Target, a MarR family DNA-binding transcriptional regulator from Actinomycetes: MTDAADLELARVLEQLVRVVRRLATEGELSLPAAAALSRLVHGGPSRLTDLAASEGVSQPGMTQLVTTLERAGLVTRAPSPDDGRVVLVSATADGEALIGRRRTERADALRRLLDQLSPDDRGAVRRATPALDRLTSLGQSATTPRTTTPRTTTGDPQ

Starting antibody Fv: VH: EVQLVESGGGLVQPGGSLRLSCAASGFTLSDYYMHWVRQAPGKGLEWVASIRPSDDKTYYADSVKGRFTISADTSKNTAYLQMNSLRAEDTAVYYCARDIEEIAGIYLGYFAYWGQGTLVTVSS VL: DIQMTQSPSSLSASVGDRVTITCRASQDISYNLAWYQQKPGKAPKLLIYSADTLQSGVPSRFSGSRSGTDFTLTISSLQPEDFATYYCQQSRLARFVITFGQGTKVEIK

Modelled complex:
Amino acid sequence: MTDAADLELARVLEQLVRVVRRLATEGELSLPAAAALSRLVHGGPSRLTDLAASEGVSQPGMTQLVTTLERAGLVTRAPSPDDGRVVLVSATADGEALIGRRRTERADALRRLLDQLSPDDRGAVRRATPALDRLTSLGQSATTPRTTTPRTTTGDPQ
Amino acid sequence: EVQLVESGGGLVQPGGSLRLSCAASGFTLSDYYMHWVRQAPGKGLEWVASIRPSDDKTYYADSVKGRFTISADTSKNTAYLQMNSLRAEDTAVYYCARDIEEIAGIYLGYFAYWGQGTLVTVSS
Amino acid sequence: DIQMTQSPSSLSASVGDRVTITCRASQDISYNLAWYQQKPGKAPKLLIYSADTLQSGVPSRFSGSRSGTDFTLTISSLQPEDFATYYCQQSRLARFVITFGQGTKVEIK
Repeated sequence: MTDAADLELARVLEQLVRVVRRLATEGELSLPAAAALSRLVHGGPSRLTDLAASEGVSQPGMTQLVTTLERAGLVTRAPSPDDGRVVLVSATADGEALIGRRRTERADALRRLLDQLSPDDRGAVRRATPALDRLTSLGQSATTPRTTTPRTTTGDPQ
Repeated sequence: EVQLVESGGGLVQPGGSLRLSCAASGFTLSDYYMHWVRQAPGKGLEWVASIRPSDDKTYYADSVKGRFTISADTSKNTAYLQMNSLRAEDTAVYYCARDIEEIAGIYLGYFAYWGQGTLVTVSS
Repeated sequence: DIQMTQSPSSLSASVGDRVTITCRASQDISYNLAWYQQKPGKAPKLLIYSADTLQSGVPSRFSGSRSGTDFTLTISSLQPEDFATYYCQQSRLARFVITFGQGTKVEIK
């Protein structure tokens, strides 16, 4: 019973995550464009090579994407304050506004799904929110970067 | 060949309603933003509405918000403009237009292909 | 609200003339500008997009440029088929607001 209930919960959550991910509409941007812009909005200025690596896009492809985003007024390039030879890509106020609108659109789409539930089921989902938030926090805390794992020396080969 | 054919224009009294159609061929409607642009007699161009048929995301000019509804039927490769509560100032030739192809994953809001237009006249 | 102001409202020119039409945006729109040509009784035709990129099939005598919020359409050597009305159009992606200038009529002198 307990093992079967936990397996069912895991299956349902996995399916729910796929549904929520689908609620992220592309809008005016393709998925790679939106992902790159979102990373800049939330993660701050970044090198073009780091963006290409993190998004799984070739460097020429990311260069073209960043140039188009820049000409659209969504990002800007500037020399790094730490090293003037390094160029950083940053989101503009327009880039931030576009990403914020996507978040609002996702929330609205989720609300439309919730409105299709019975009042009892809608209430149950909303009441579960604090518990799901705590579960998410526990899962995020369990993720440990490799370099923060306790070990004997900082020079231990990996 | 890309073609857009508008229909449904005509004479209507103020406060009336009219539905315009834009039959598309030579491309798959769901791949592009579709637009309505109008031109009052002797006047310039005015953007009216836009839709991306793949997810029904819509945008409207302030002058028509709440009165006009853009929609699409991807099975018929056809976009529509439902115009309600029509006013004399809505008198215009209405063009449908297809957006340019995306460039590097970005839709840029430029009208690469246009239909011939359909006249809507709103008068008593 | 972004307003697009074209100048001049009209001009007279001869075949072979260099013609310049300007469009000023009330705010920074980066390169988010297109140029259209419209002949009487016809739908508009896209000439230039992204301020300076020539649309496929458009003659190379047409060009576009940007200086800050000022945009220029140039016809290097006017041809008989170029007598028309020209419109600029902005599309600011983050706001998805599309605005046309009021038009510039190019007439035969």

The site includes a loop running from E26 to S30, a helical stretch from Q64 to A72, and further helical residues such as D94, R101 and E105. At the start, the heavy chain covers the loop and reaches T68, L69 and E105, while the light chain mainly faces R71, A72, D94 and R101.

All structures and binding outcomes here are computed, and none comes from an assay. Antibody residues carry the prefix H: or L: and are numbered sequentially along each chain, while unprefixed residues belong to the target. Each variant is made from the best design so far, called the template, and compared with it.

What does H:R52Q do? In CDR-H2, H:R52 lies against E26 and G27 and hydrogen-bonds to the G27 backbone.

Computed binding stays about level, and the template is kept. The shorter glutamine only grazes E26, so the arginine's contacts seem to add little here, perhaps because H:Y33 also bonds to G27.

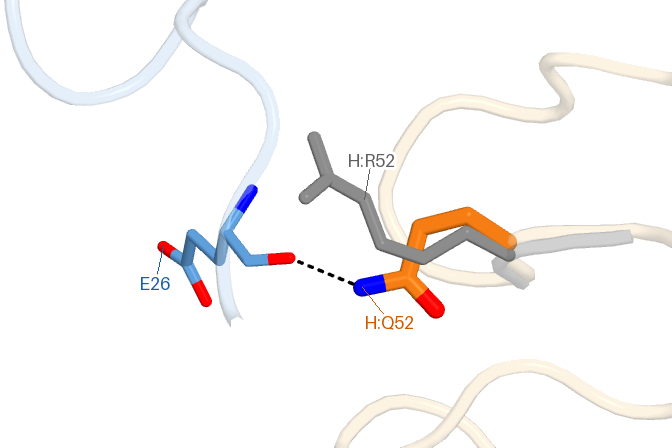
H:R52Q beside E26, with the old binder laid onto the new pose; in close-ups the old side chain is gray, the new one orange and target residues blue. Only one of the repeated predictions is pictured each time, with dashes for its possible hydrogen bonds; the text counts only contacts that most of the models share.

How does H:Y59E/L:D52Q fare? H:Y59 in CDR-H2 hydrogen-bonds to E28, and L:D52 in CDR-L2 forms a salt bridge with R71.

The pair is predicted to impair binding severely and is dropped. No reliable pose emerges. A glutamate in place of the tyrosine could repel E28, though this variant cannot separate that from the lost charge at L:D52.

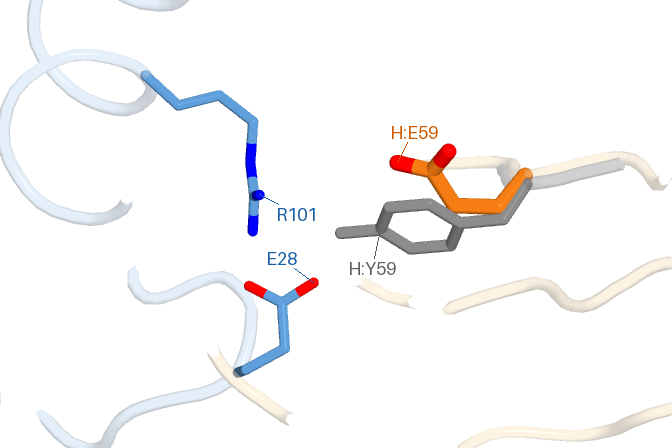
H:Y59E with E28 and R101, the variant laid onto the earlier design's pose.

What happens with L:Y31E/L:A94P? L:Y31 in CDR-L1 rests against R71, and their backbones share a hydrogen bond. L:A94 in CDR-L3 touches D94 and bonds to R101 through its backbone.

Computed binding goes down sharply, so the template stays. The complex cannot be modelled with confidence. Glutamate might complement R71 in charge, but it lacks tyrosine's flat ring, and proline may constrain CDR-L3 unfavorably. Either could be responsible.

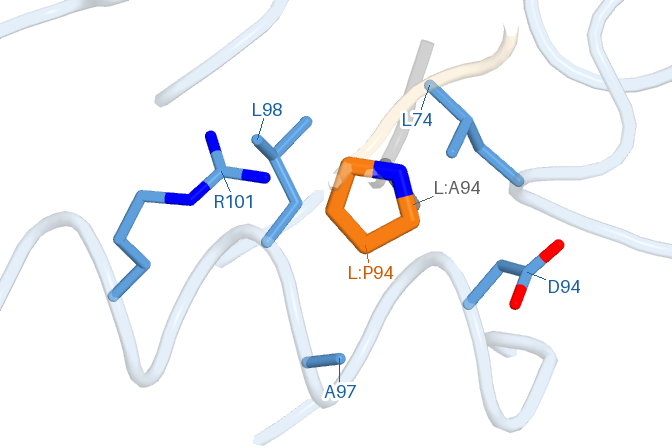
L:A94P with L74, D94, A97, L98 and R101.

What about L:Y31R alone? This exchanges the tyrosine lying against R71 for a long, positive side chain.

The variant underperforms in silico by a wide margin and is set aside. Its placement is uncertain, but the loss traces to this one position. The ring probably gives R71 a useful surface to lie on, and a second positive charge may add repulsion.

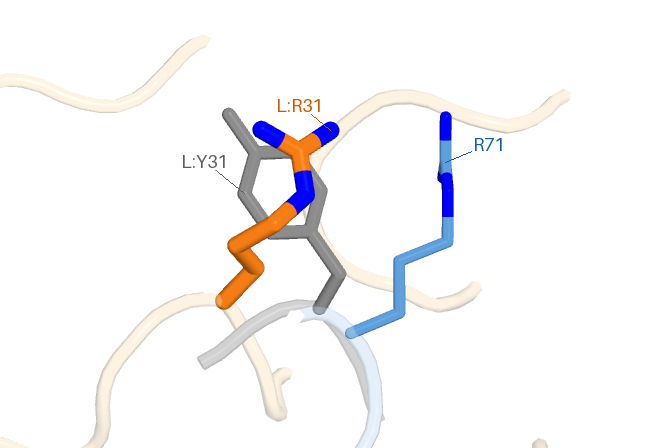
L:Y31R next to R71.

How does CDR-L3 respond to L:R92N/L:A94R? L:R92 lies against D94 and forms a salt bridge with it, while L:A94 touches D94 and bonds to R101.

Computed binding goes down, and neither mutation is kept. With no dependable pose, the explanation is tentative. A bulky arginine replacing alanine could crowd the interface or repel R101, and the salt bridge from L:R92 is given up at the same time.

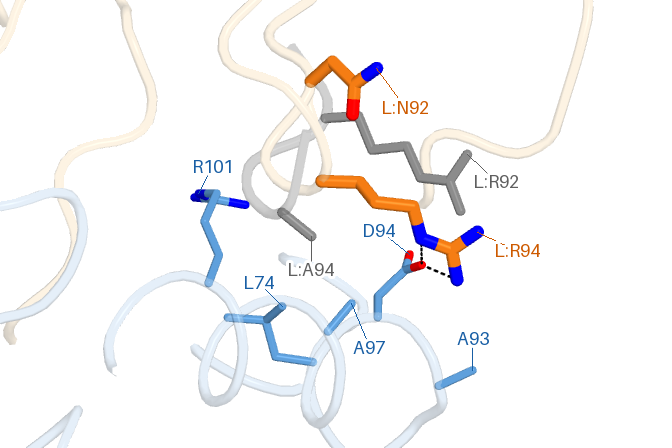
L:A94R and L:R92N with L74, A93, D94, A97 and R101.

What follows from H:Y33F/H:D55S? H:Y33 in CDR-H1 hydrogen-bonds to the G27 backbone, and H:D55 in CDR-H2 just brushes T25.

This pair is predicted to improve binding and becomes the template. H:F33 settles against G27 and E28, while H:S55 contacts E26 and bonds to its backbone. In CDR-H3, H:I103 now meets T68, and H:A104 shifts from T68 to L65. Removing a negative charge near an acidic loop plausibly helps, as may the ring's closer fit, but their shares are unknown.

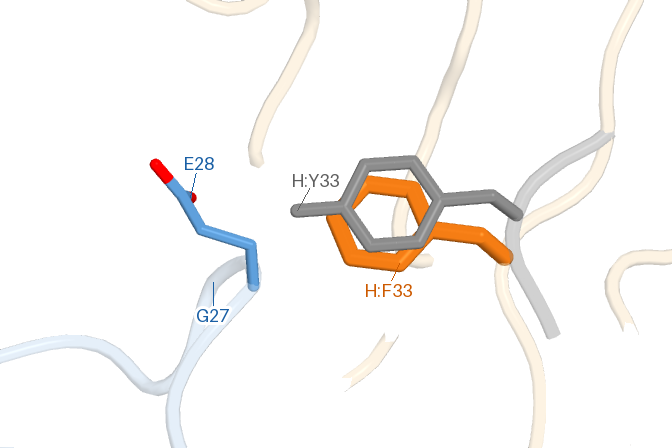
H:Y33F with G27 and E28.

What is the effect of L:Y31P/L:R95N/L:F96M? L:Y31 holds R71 through both contact and a backbone bond. In CDR-L3, L:R95 now only skims R101, and L:F96 leans on E28.

The variant falls far behind the template in silico and is discarded. L:P31 still touches R71, but the backbone bond disappears, as do the bonds from L:S30 and L:S50 to R71. L:N95 and L:M96 keep roughly their predecessors' contacts. Although CDR-H3 gains contact with A33 and A72, the weakened network around R71 is the likeliest cause, since proline has no backbone NH to donate.

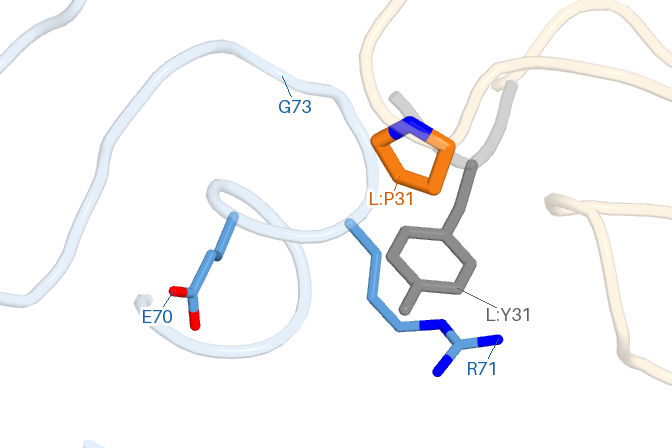
L:Y31P with E70, R71 and G73.

Where does H:S55G/H:Y107E lead? H:S55 touches E26 and bonds to its backbone. H:Y107 in CDR-H3 lies along E28, with a hydrogen bond between their backbones.

It is predicted to impair binding, so the template stands. H:G55 hardly reaches E26, and H:E107 keeps the backbone bond but loses the close fit against E28. H:K57 and H:Y59 make new contacts, while H:I103 and H:A104 lose theirs with T68 and L65. An acid beside E28 and the missing serine side chain are both plausible costs.

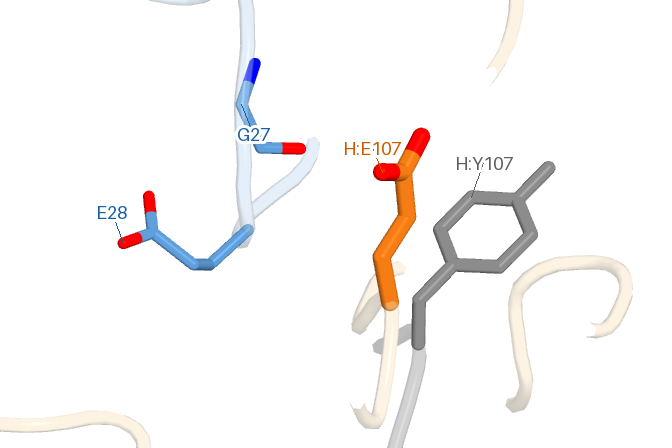
H:Y107E with G27 and E28.

What comes of H:K57S/H:G105N/L:N32Y? H:K57 in CDR-H2 touches G27 and pairs with E105, but also sits near the like-charged R101. H:G105 in CDR-H3 bonds through its backbone to S30, including the S30 backbone. L:N32 in CDR-L1 touches A72 and bonds to its backbone.

Computed binding drops steeply, and the variant is abandoned. No trustworthy pose is available to assign blame. Glycine's close approach to S30 may leave no room for a side chain, and tyrosine may be too large for the place beside A72.

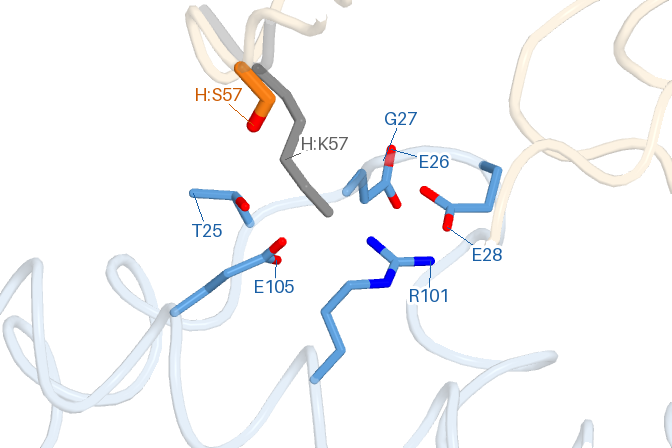
H:K57S with the stretch from T25 to E28, R101 and E105, the variant laid onto the earlier design's pose.

And H:G109H? This CDR-H3 glycine has no steady contact with the target.

The variant outperforms the template in silico and replaces it. The histidine touches E28 only lightly. H:Y59 switches its hydrogen bond from E28 to E105, H:K57 no longer sits close to R101, and H:A104 leaves L65. The direct contact hardly explains the gain, which may come from a steadier loop or the rearranged neighbors.

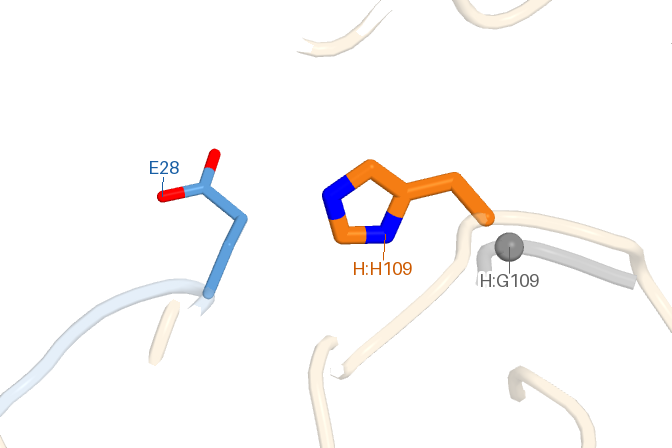
H:G109H near E28.

What does H:Y107S change? The tyrosine now lies against both E28 and L29, still sharing a backbone bond with E28.

Predicted binding is essentially unchanged, and the template is retained. Serine loses L29 but preserves the bond and the contact with E28. This suggests that the backbone does most of the work here, and that the earlier glutamate variant suffered from its charge or from H:S55G more than from losing the ring.

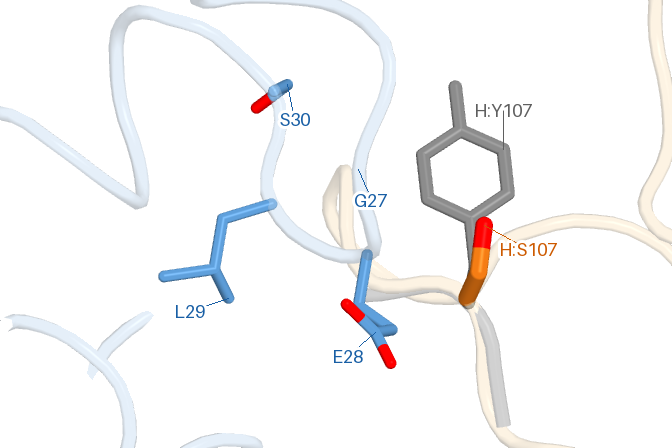
H:Y107S with G27, E28, L29 and S30.

How does H:G105L/L:Y31L/L:S50D compare? H:G105 bonds to S30, L:Y31 lies against R71 and bonds to its backbone, and L:S50 in CDR-L2 bonds to R71 through its own backbone.

The combination is predicted to impair binding greatly and is not kept. Its pose is unresolved. It again puts a side chain on the glycine and removes the ring beside R71, either of which could be costly. The aspartate's own effect is unknown.

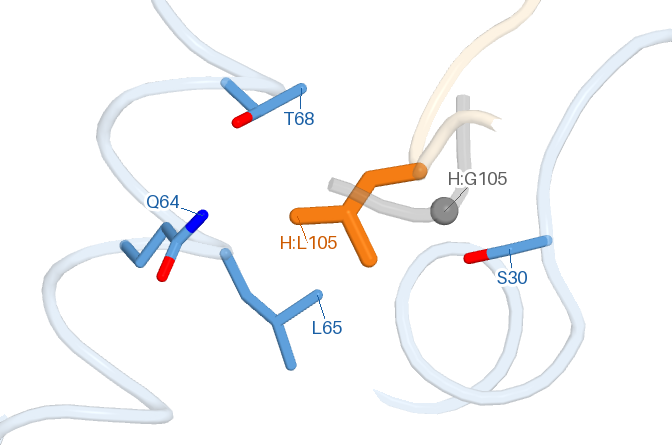
H:G105L with S30, Q64, L65 and T68.

What results from H:K57N/H:Y107S/H:L108F? H:K57 rests against E105, H:Y107 contacts E28 and L29 and bonds to the E28 backbone, and H:L108 in CDR-H3 just reaches A72.

Computed binding goes up, and all three mutations enter the template. H:N57 stays against E105 and adds a hydrogen bond to R112, H:S107 keeps its hold on E28, and H:F108 covers T68 and A72. L:A94 regains its bond to R101, while H:Y59 loses one to R101 and H:I103 leaves T68.

Since H:Y107S alone made little difference, the gain probably involves the other mutations. The larger ring may cover the helix better, and neutral asparagine may suit a patch that mixes E105 with arginines.

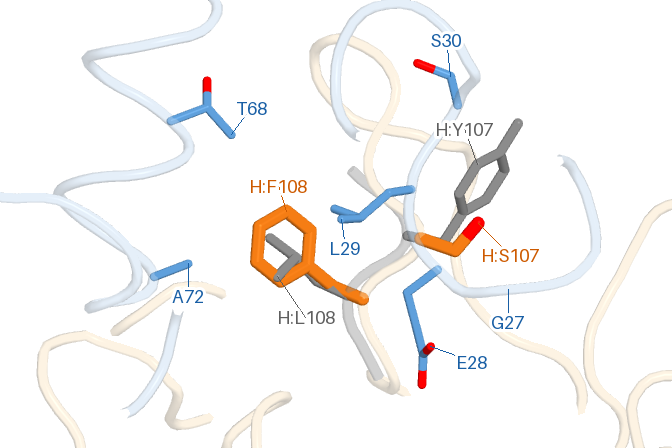
H:Y107S and H:L108F with the stretch from G27 to S30, T68 and A72.

What happens on making L:D52Q/L:R92T? L:D52 forms a salt bridge with R71, and L:R92 forms one with D94.

The variant roughly matches the template in silico and is not adopted. L:Q52 hydrogen-bonds to R71, whereas L:T92 makes no lasting contact. L:L93 gains contact with E28, and the bonds from L:S50 to R71 and L:A94 to R101 disappear. These salt bridges seem dispensable in this template, which points toward H:Y59E and L:A94R as the likelier causes of the earlier losses.

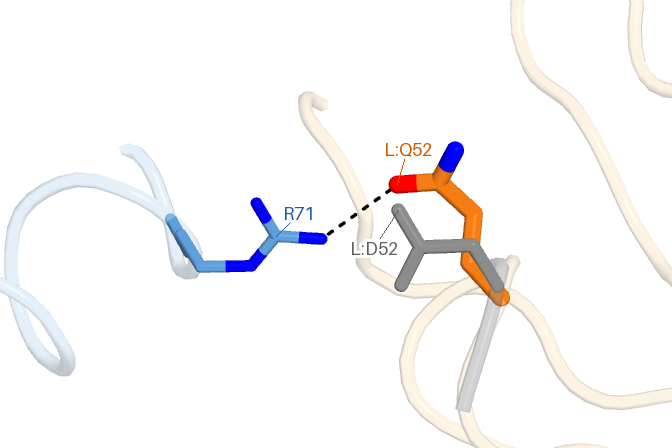
L:D52Q beside R71.

How does H:S54P/H:I106L/L:L93M perform? H:S54 in CDR-H2 grazes E26, H:I106 in CDR-H3 nestles among L29, T68 and L69, and L:L93 in CDR-L3 bonds to R101 through its backbone.

Computed binding hardly moves, and the template remains. Proline still grazes E26, and leucine meets the same residues as isoleucine. Methionine keeps the backbone bond and adds contact with E28, L74 and L98. H:D56 gains a salt bridge with R112, but H:S55 loses its bond there and H:H109 loses contact with E28. These gains and losses may cancel.

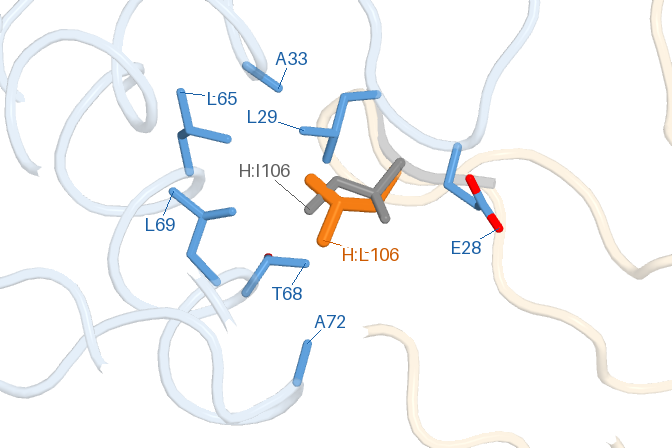
H:I106L with E28, L29, A33, L65, T68, L69 and A72.

The best design overall carries H:Y33F/H:D55S/H:K57N/H:Y107S/H:L108F/H:G109H, with the light chain unchanged. It far outperforms the starting antibody in silico, and its interface is modelled with confidence.

Its sequence: VH: EVQLVESGGGLVQPGGSLRLSCAASGFTLSDYFMHWVRQAPGKGLEWVASIRPSSDNTYYADSVKGRFTISADTSKNTAYLQMNSLRAEDTAVYYCARDIEEIAGISFHYFAYWGQGTLVTVSS VL: DIQMTQSPSSLSASVGDRVTITCRASQDISYNLAWYQQKPGKAPKLLIYSADTLQSGVPSRFSGSRSGTDFTLTISSLQPEDFATYYCQQSRLARFVITFGQGTKVEIK

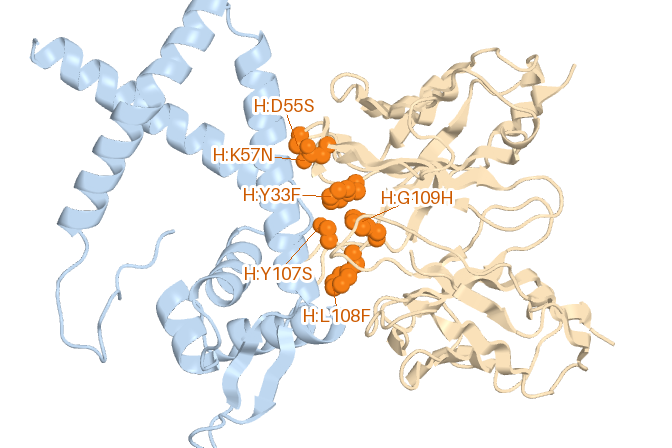
The whole final complex, with the target pale blue, the binder pale orange and side chains that differ from the start as orange spheres.

So what does this target want from a binder? The predictions favor a CDR-H3 whose backbone pairs with the E26 to S30 loop, using H:G105 at S30 and a neutral serine or tyrosine at H:107 beside E28. Isoleucine or leucine at H:106 fits among L29, T68 and L69, and H:F108 extends the nonpolar cover to A72. H:H109, the only gain isolated to one mutation, touches and hydrogen-bonds to E28 in the final model.

Around this core, the predictions favor uncharged residues: H:F33 against G27 and E28, H:S55 at E26, and H:N57 and H:Y59 at E105. On the light chain, they favor tyrosine at L:31 against R71, supported by L:S30 and L:N32, and a small L:A94 between D94 and R101. The charges at H:52, L:52 and L:92 appear less important.

The clearest thing to avoid is replacing L:Y31, since every variant that does so shows a large predicted loss. New acids near E28, side chains at H:105, and proline or arginine at L:94 also accompany predicted losses, though only in combination with other mutations.